# Mutating an antibody Fv against a DUF739 family protein

The Fv covered a largely helical surface, rich in lysine and glutamine, on a DUF739 family protein from Dialister invisus. All structures and binding changes here were computed, not measured.

Target: MVNLKKLNQSIIQSGVKKEYIAKELGITSQALYNKLKGKVEFKVSEVYNISKILRLTQEDITSIFFTQNVEFKSTKKVR

Starting Fv: VH: QVQLQESGAELVRPGASVKLSCKASGYTDPNSAMNWVKQRPGQGLEWIGNINPNTGSTNYNQKFKDKATLTVDKSSNTAYIQLSSPTSEDSAVYYCTRYHNGVLYWGQGTTLTVSA VL: DIQLTQSPALMSASPGEKVTMTCSASSSLIIVYWYQQKPRSSPKPWIYLTDDLASGVPARFSGSGSGTSYSLTISSMEAEDAATYYCQQAEDDHRTFGGGTKLELK

Predicted starting complex, target first:
């Protein structure tokens, strides 16, 4: 399950342009937008690459992409 | 624990370029961007742009693209904003801001006065 | 650019009153930030991630909202809450602040 609030915060905090993220992920800017709004899931390769682009720590990756905001057994429904 | 220390107030004549500084300390993410925000007397907040202090990469509000130049000195953890050809419209408080653990921290602000 | 419209621009409240101010966005957002500013002071982080209180913010404050509509609520007004409150979005490359709501003690 992706914590979209934390993901968007990490992008905002870094100042990295969403256009650049989309280019590096090999997707359109509209496709990235849909993923950031939770309309479309991120692929595993996209999780890896966006984590590198944003220079996320392992703690950040866990809290964003493997969130524990809800009971662990219920988080997979929203990915 | 995190701090943003801005340079002191400036009084300049129109057209005399000015450079304001913001020294950061206590930040643990070298890629957390330094932002600059303008507030004219009695008015709201305007985002000018930001700079990644690690890479030097910048984003500008289009309104300020020809007015402001953002730079960083990585070795001193200091970000700068240079204002070209100042006019009375540039008289304002300039804040530097930076995210730390999801929260945006603000410097104390630098007052720039452009005399007529 | 995503525009933020704050309402009302100016309001007053007596001690103990519930206060609600709004921030409307021209496009759907995921998160909104709120800042408190008193005269002659820099803005202070107040609410981040729409509904998380910044350190030191009294529990009488809360944030809520989704999509294009967000709000800041004070459950019971206190004199120290008189200030100007700004909302902010940063989801597009162009950061945008609302025009502010000035809250006065009645």
């Amino acid at each position: 399950m992706v914590n979209l609030k934390k993901l968007n915060q990490s992008i905002i905090q870094s100042g990295v342009k969403k256009e650049y993220i989309a280019k590096e992920l090999g997707i359109t800017s509209q496709a990235l937008y849909n993923k950031l709004k939770g309309k479309v899931e991120f692929k595993v390769s996209e999780v890896y690459n966006i984590s590198k682009i944003l220079r996320l720590t392992q703690e950040d990756i866990t809290s964003i992409f493997f969130t524990q905001n809800v009971e662990f057994k219920s988080t997979k429904k929203v990915r | 624990q995190v701090q943003l220390q801005e340079s002191g107030a400036e009084l300049v004549r129109p057209g005399a370029s000015v450079k304001l500084s913001c020294k950061a300390s206590g930040y643990t993410d070298p890629n957390s961007a330094m932002n600059w925000v303008k507030q004219r007397p009695g008015q709201g907040l305007e985002w000018i742009g930001n700079i990644n202090p690690n890479t030097g990469s910048t984003n500008y509000n289009q309104k300020f693209k020809d007015k402001a130049t953002l730079t960083v000195d990585k070795s001193s953890n200091t970000a700068y904003i240079q204002l070209s050809s100042p006019t009375s419209e540039d008289s304002a408080v300039y804040y530097c801001t930076r995210y730390h653990n999801g929260v945006l921290y603000w410097g104390q602000g630098t007052t720039l006065t452009v005399s007529a | 650019d995503i525009q933020l419209t704050q309402s009302p621009a100016l309001m007053s409240a007596s001690p103990g009153e519930k206060v609600t101010m709004t921030c409307s966005a021209s496009s759907s957002l995921i998160i909104v930030y709120w800042y408190q500013q008193k005269p002659r002071s820099s803005p202070k982080p107040w609410i981040y991630l729409t509904d998380d209180l910044a350190s030191g913010v009294p529990a009488r404050f809360s944030g809520s909202g989704s999509g294009t509509s967000y709000s800041l609520t004070i459950s019971s007004m206190e004199a120290e809450d008189a200030a100007t409150y700004y909302c902010q979005q940063a989801e597009d490359d162009h950061r945008t602040f609302g025009g502010g709501t000035k809250l006065e003690l009645k």

H: and L: mark the binder's heavy and light chains, and unprefixed residues are the target's. Numbering is sequential along each chain.

Initially, the heavy chain met Gln9, Ile12, Gln13, Gly15 and Arg55. The light chain shared Gln9 and Ile12 and reached Lys5, Lys17, Lys18 and Lys37. Each candidate was made from, and compared with, the baseline: the best design so far.

## 1. L:E91D

As a result of L:E91D, predicted affinity was neither gained nor lost. The shorter CDR-L3 acid gave up its Lys37 salt bridge, but its backbone kept a hydrogen bond to Lys18 and added one to Tyr33, perhaps compensating. The baseline stayed.

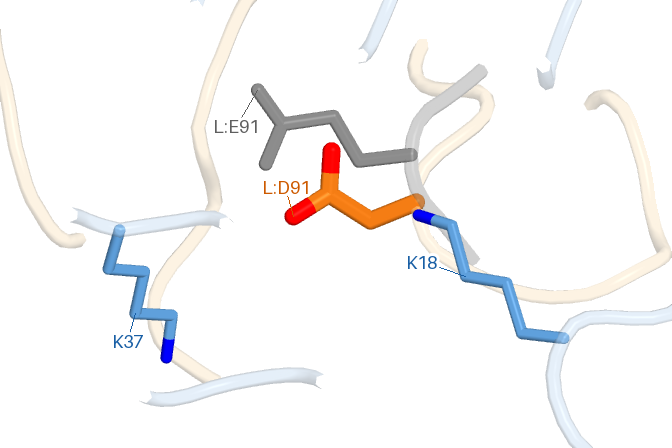
L:E91D near Lys18 and Lys37, with the old side chain gray, the new one orange and target residues blue. In every panel, a dashed line is a polar contact in that particular model; the text follows the consensus of the predictions, so the two can differ.

## 2. H:Y99S

The model suggested that H:Y99S left affinity about where it was. In CDR-H3, H:Tyr99 had rested against Gln9, Ile12 and Gln13, whereas serine reached only Gln13. The ring appeared dispensable, though the mutation was not kept.

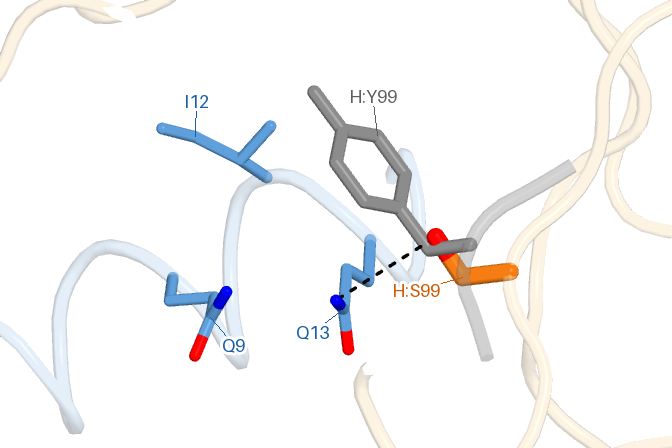
H:Y99S beside Gln9, Ile12 and Gln13.

## 3. H:L104F

The H:L104F candidate's computed affinity was far below the baseline's. H:Leu104 in CDR-H3 had made no consistent target contact. Phenylalanine reached Ile12, but L:Tyr33 lost Gln9 and H:Asn31 lost Arg55, suggesting that the added bulk disturbed the surrounding loops. Leucine stayed.

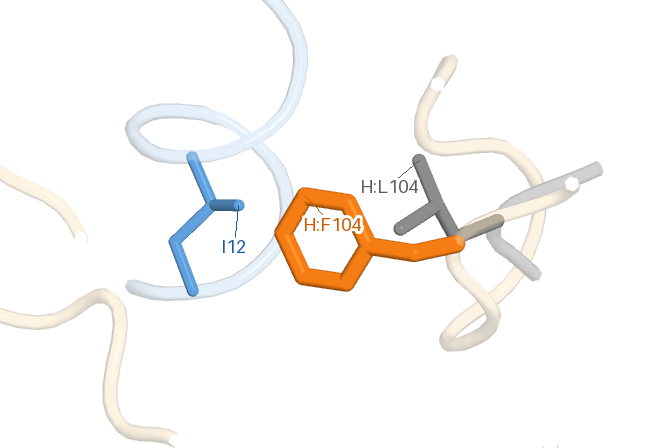
H:L104F beside Ile12.

## 4. H:S32M

H:S32M left predicted binding essentially unchanged and was set aside. Methionine in CDR-H1 lay against Gln13, which serine had only grazed, and H:Asn31 gained a hydrogen bond to the Leu54 backbone. Losing the H:Asp29 bond to Gln13 and L:Leu49 packing against Lys5 may have offset this.

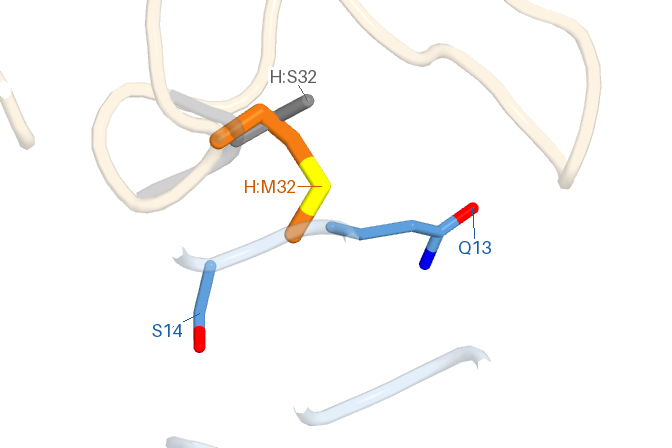
H:S32M near Gln13 and Ser14.

## 5. L:I30F

In the L:I30F candidate, the modelled interaction was weakened. The CDR-L1 phenylalanine kept isoleucine's Lys37 contact and added Asn8, while H:Gly102 gained a hydrogen bond to Gln9 and H:Asp29 lost its own to Gln13. These contacts did not clearly explain the decline. Isoleucine stayed.

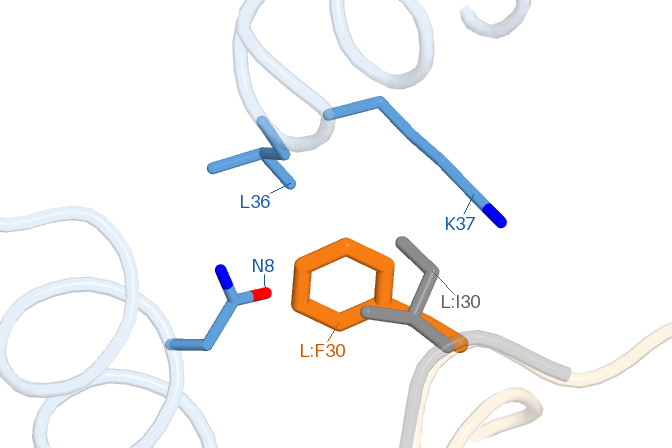
L:I30F near Asn8, Leu36 and Lys37, with the old binder overlaid on the new pose.

## 6. L:Y33R

As a result of L:Y33R, much predicted affinity was lost. L:Tyr33 in CDR-L1 had both packed against Gln9 and hydrogen-bonded to it, while arginine merely brushed Ile12. A flexible cation was probably a poor substitute for the ring beside this lysine-rich surface, and it was discarded.

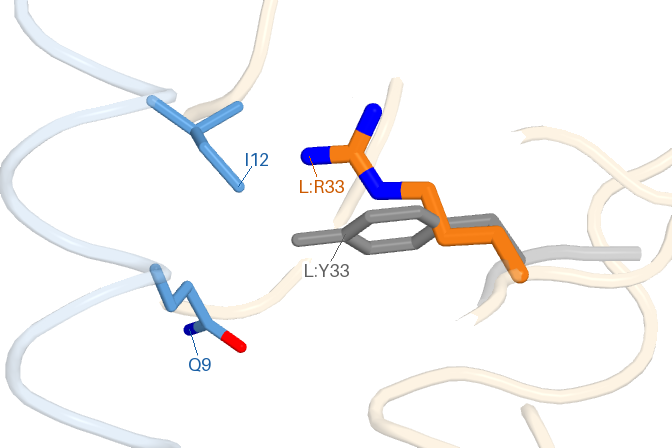
L:Y33R beside Gln9 and Ile12.

## 7. H:A33Y

The model put affinity lower after H:A33Y. H:Ala33 in CDR-H1 had shared a main-chain hydrogen bond with Gln13. Tyrosine instead leaned on Ser14 and Gly15, and L:Tyr33 lost Gln9. Alanine, which was retained, probably let the backbones approach more closely.

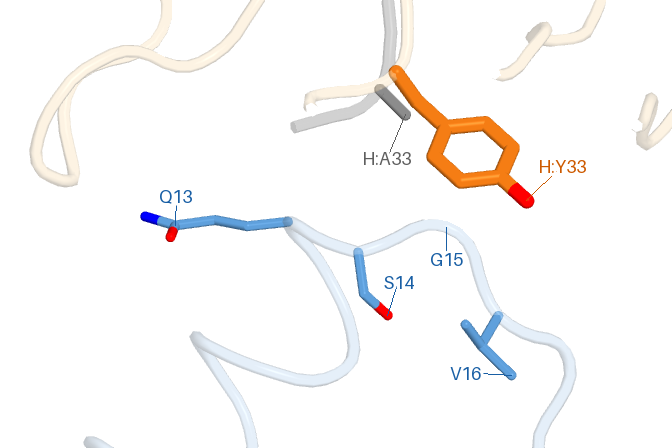
H:A33Y near Gln13, Ser14, Gly15 and Val16.

## 8. L:L49R and L:D92E

With L:L49R and L:D92E together, computed affinity was higher, and this candidate became the baseline. Arginine in CDR-L2 kept leucine's packing against Lys5 and Gln9 but lost the backbone hydrogen bond to Lys5. In CDR-L3, aspartate had skimmed Lys18, while glutamate held no lasting contact. The contacts did not explain the gain, and neither mutation could be credited alone.

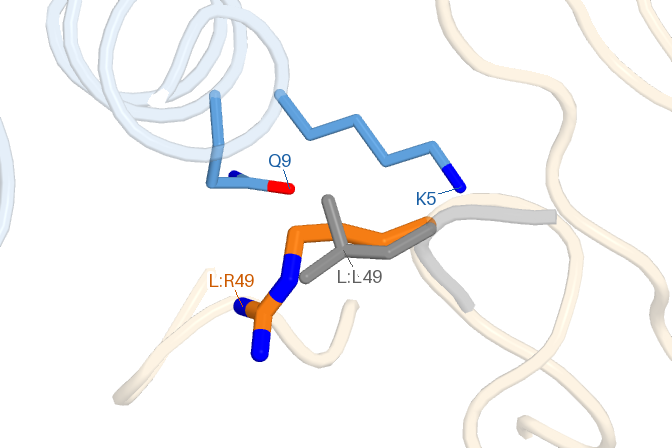
L:L49R beside Lys5 and Gln9.

## 9. H:L104R and L:D93F

H:L104R with L:D93F greatly weakened predicted binding, and both were dropped. Previously, H:Leu104 had no stable target partner and L:Asp93 lay against Lys17. The new complex was too uncertain to interpret. Adding a cation while removing an acid plausibly suited this basic surface poorly, but the effects could not be separated.

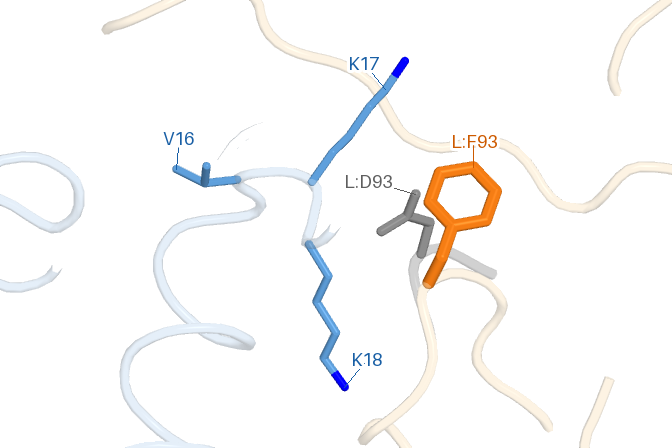
L:D93F near Val16, Lys17 and Lys18.

## 10. H:Y99R

In the H:Y99R candidate, the modelled interaction was severely weakened. Tyrosine had covered Ile12 and Gln13, and no reliable arrangement emerged with arginine. Since serine had been tolerated, arginine's charge or length was a likelier cause than the missing ring. Tyrosine stayed.

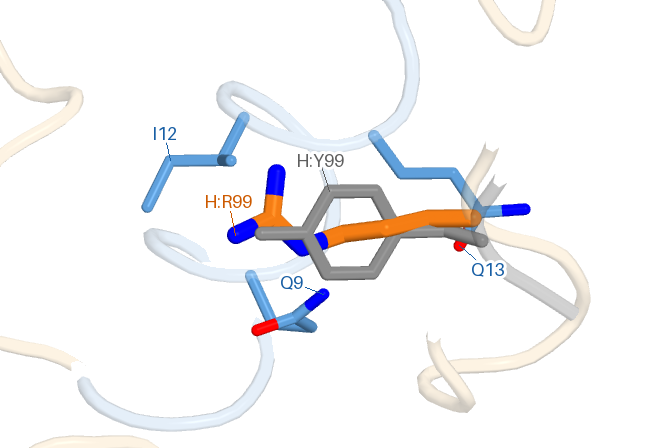
H:Y99R beside Gln9, Ile12 and Gln13.

## 11. H:D29S

As a result of H:D29S, predicted affinity fell. The CDR-H1 aspartate had hydrogen-bonded to Gln13, which serine hardly reached, and H:Asn59 lost its packing against Lys17. The Gln13 bond had vanished in earlier candidates without penalty, so the negative charge may have mattered more. Aspartate was retained.

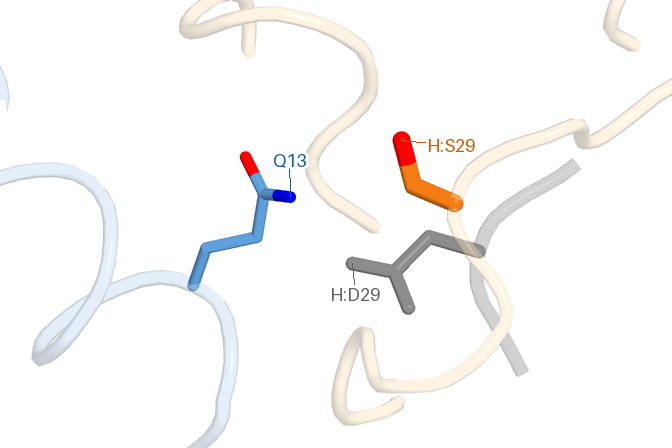
H:D29S beside Gln13.

## 12. L:I31V

The model suggested that L:I31V left affinity far lower. L:Ile31 in CDR-L1 had spanned Lys5, Asn8 and Gln9, whereas valine, one carbon smaller, held only Lys5. A close fit against the helix apparently outweighed new contacts elsewhere with Leu36 and Gln9. The baseline stood.

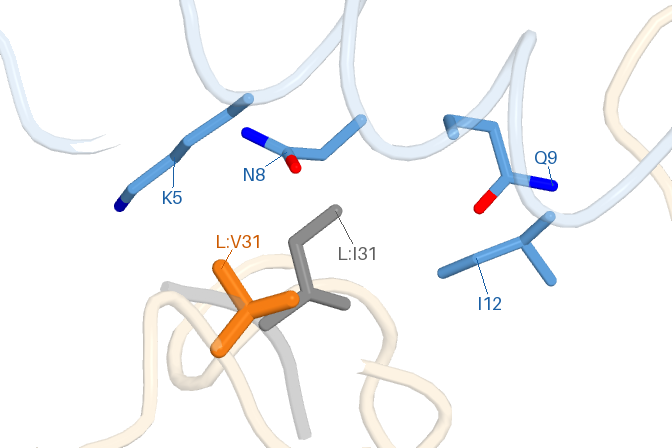
L:I31V near Lys5, Asn8, Gln9 and Ile12.

## 13. L:R49E

The L:R49E candidate's computed affinity was below the baseline's. Glutamate kept Gln9, released Lys5 and formed a salt bridge with the target's terminal Arg79, as did L:Asp52. Meanwhile, other binder residues lost contacts with Lys5, Ile12 and Gln13. Engaging the terminus seemingly cost some fit along the helix, and arginine stayed.

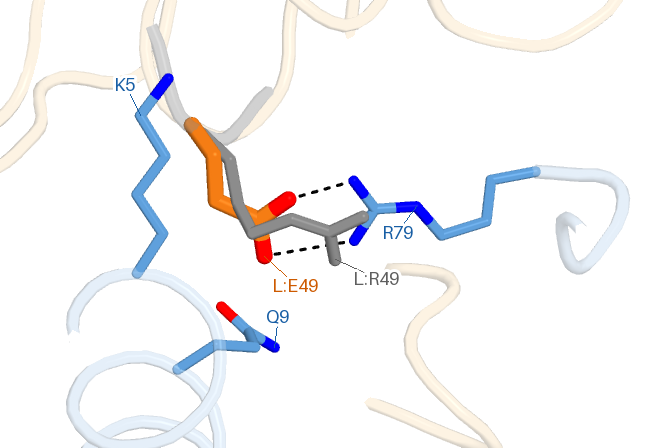
L:R49E with Lys5, Gln9 and Arg79.

## 14. H:N54L

H:N54L strengthened predicted binding and joined the baseline. Asparagine in CDR-H2 had scarcely met Arg55, but leucine settled against it, and H:Asn31 gained a hydrogen bond to the backbone of the target's Leu54. Arginine's hydrocarbon stem can support nonpolar packing, which probably favored leucine.

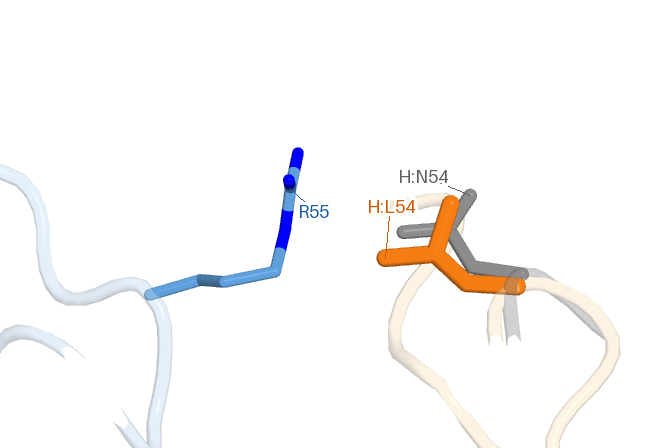
H:N54L beside Arg55.

## 15. L:R49L

In the L:R49L candidate, the modelled interaction was preserved. Restoring leucine kept the Gln9 contact and exchanged packing against Lys5 for a backbone hydrogen bond to it. A positive charge thus seemed unnecessary here, although the baseline kept arginine.

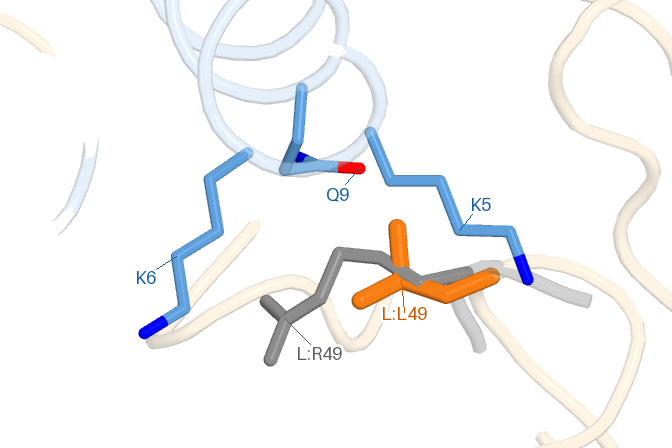
L:R49L near Lys5, Lys6 and Gln9.

## 16. L:E92D

L:E92D brought no clear gain or loss in predicted affinity. Neither acid engaged the target consistently, and glutamate stayed. Each half of candidate 8 had now been reversed separately without evident cost, leaving the source of that gain unresolved.

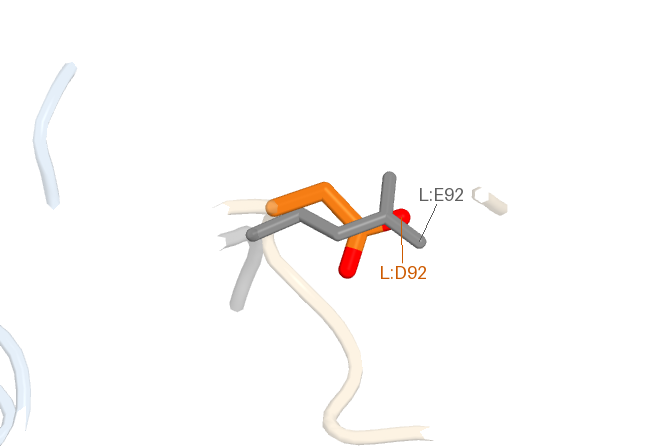
L:E92D, with no target residue close enough to draw.

## 17. L:H94P

The model suggested that L:H94P left affinity higher, and it was kept. Neither residue held a lasting target contact. However, L:Arg95 now packed against Ile12 and H:Tyr99 against Gln9, while L:Asp93 left Lys17. Proline restricts the backbone and may have helped indirectly by shaping CDR-L3.

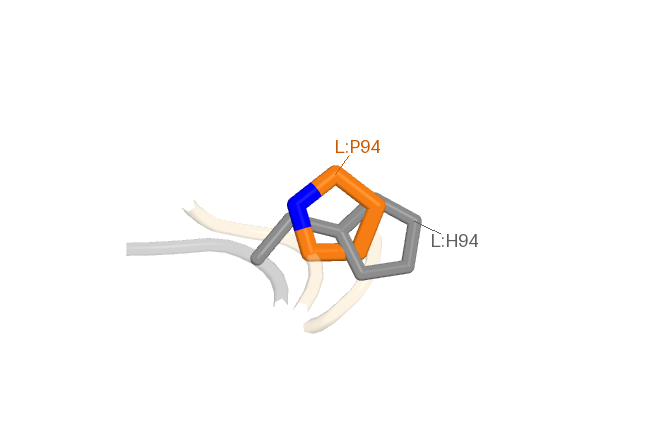
L:H94P, with the old binder overlaid on the new pose and no target residue close enough to draw.

## The resulting design

The best design carried H:N54L, L:L49R, L:D92E and L:H94P. It was predicted to bind far better than the starting Fv, with a confidently modelled interface.

Final Fv: VH: QVQLQESGAELVRPGASVKLSCKASGYTDPNSAMNWVKQRPGQGLEWIGNINPLTGSTNYNQKFKDKATLTVDKSSNTAYIQLSSPTSEDSAVYYCTRYHNGVLYWGQGTTLTVSA VL: DIQLTQSPALMSASPGEKVTMTCSASSSLIIVYWYQQKPRSSPKPWIYRTDDLASGVPARFSGSGSGTSYSLTISSMEAEDAATYYCQQAEEDPRTFGGGTKLELK

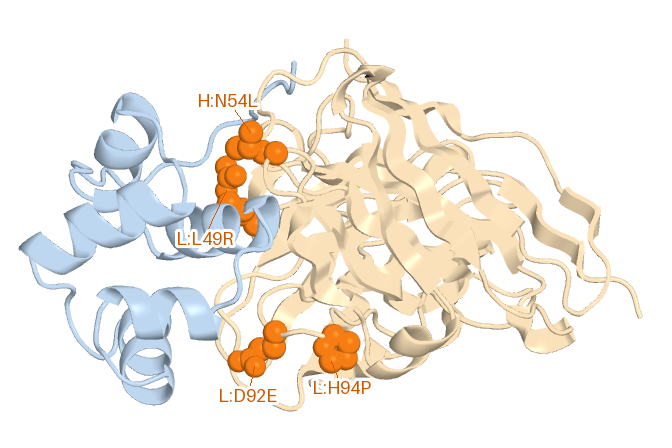
The final complex, with the target pale blue, the binder pale orange and mutated side chains as orange spheres.

## What this target wants from a binder

The predictions favored close packing along the helix from Lys5 to Gln13. That meant isoleucine at L:30 and L:31, L:Tyr33 bonding to Gln9, and a small H:Ala33 beside Gln13. Leucine or arginine served at L:49, and tyrosine or serine at H:99. Leucine at H:54 suited Arg55, and proline at L:94 helped without a steady contact of its own.

Acids complemented this packing: H:Asp29 bonded to Gln13, L:Asp51 paired with Lys5, and L:Glu91 paired with Lys37, although that last bridge was expendable.

The predictions disfavored aromatic bulk at H:33, H:104 and L:30, arginine at L:33 or H:99, glutamate at L:49, serine at H:29, and shortening L:Ile31. Extra contacts alone did not ensure better predicted binding, especially when existing ones along the helix were lost.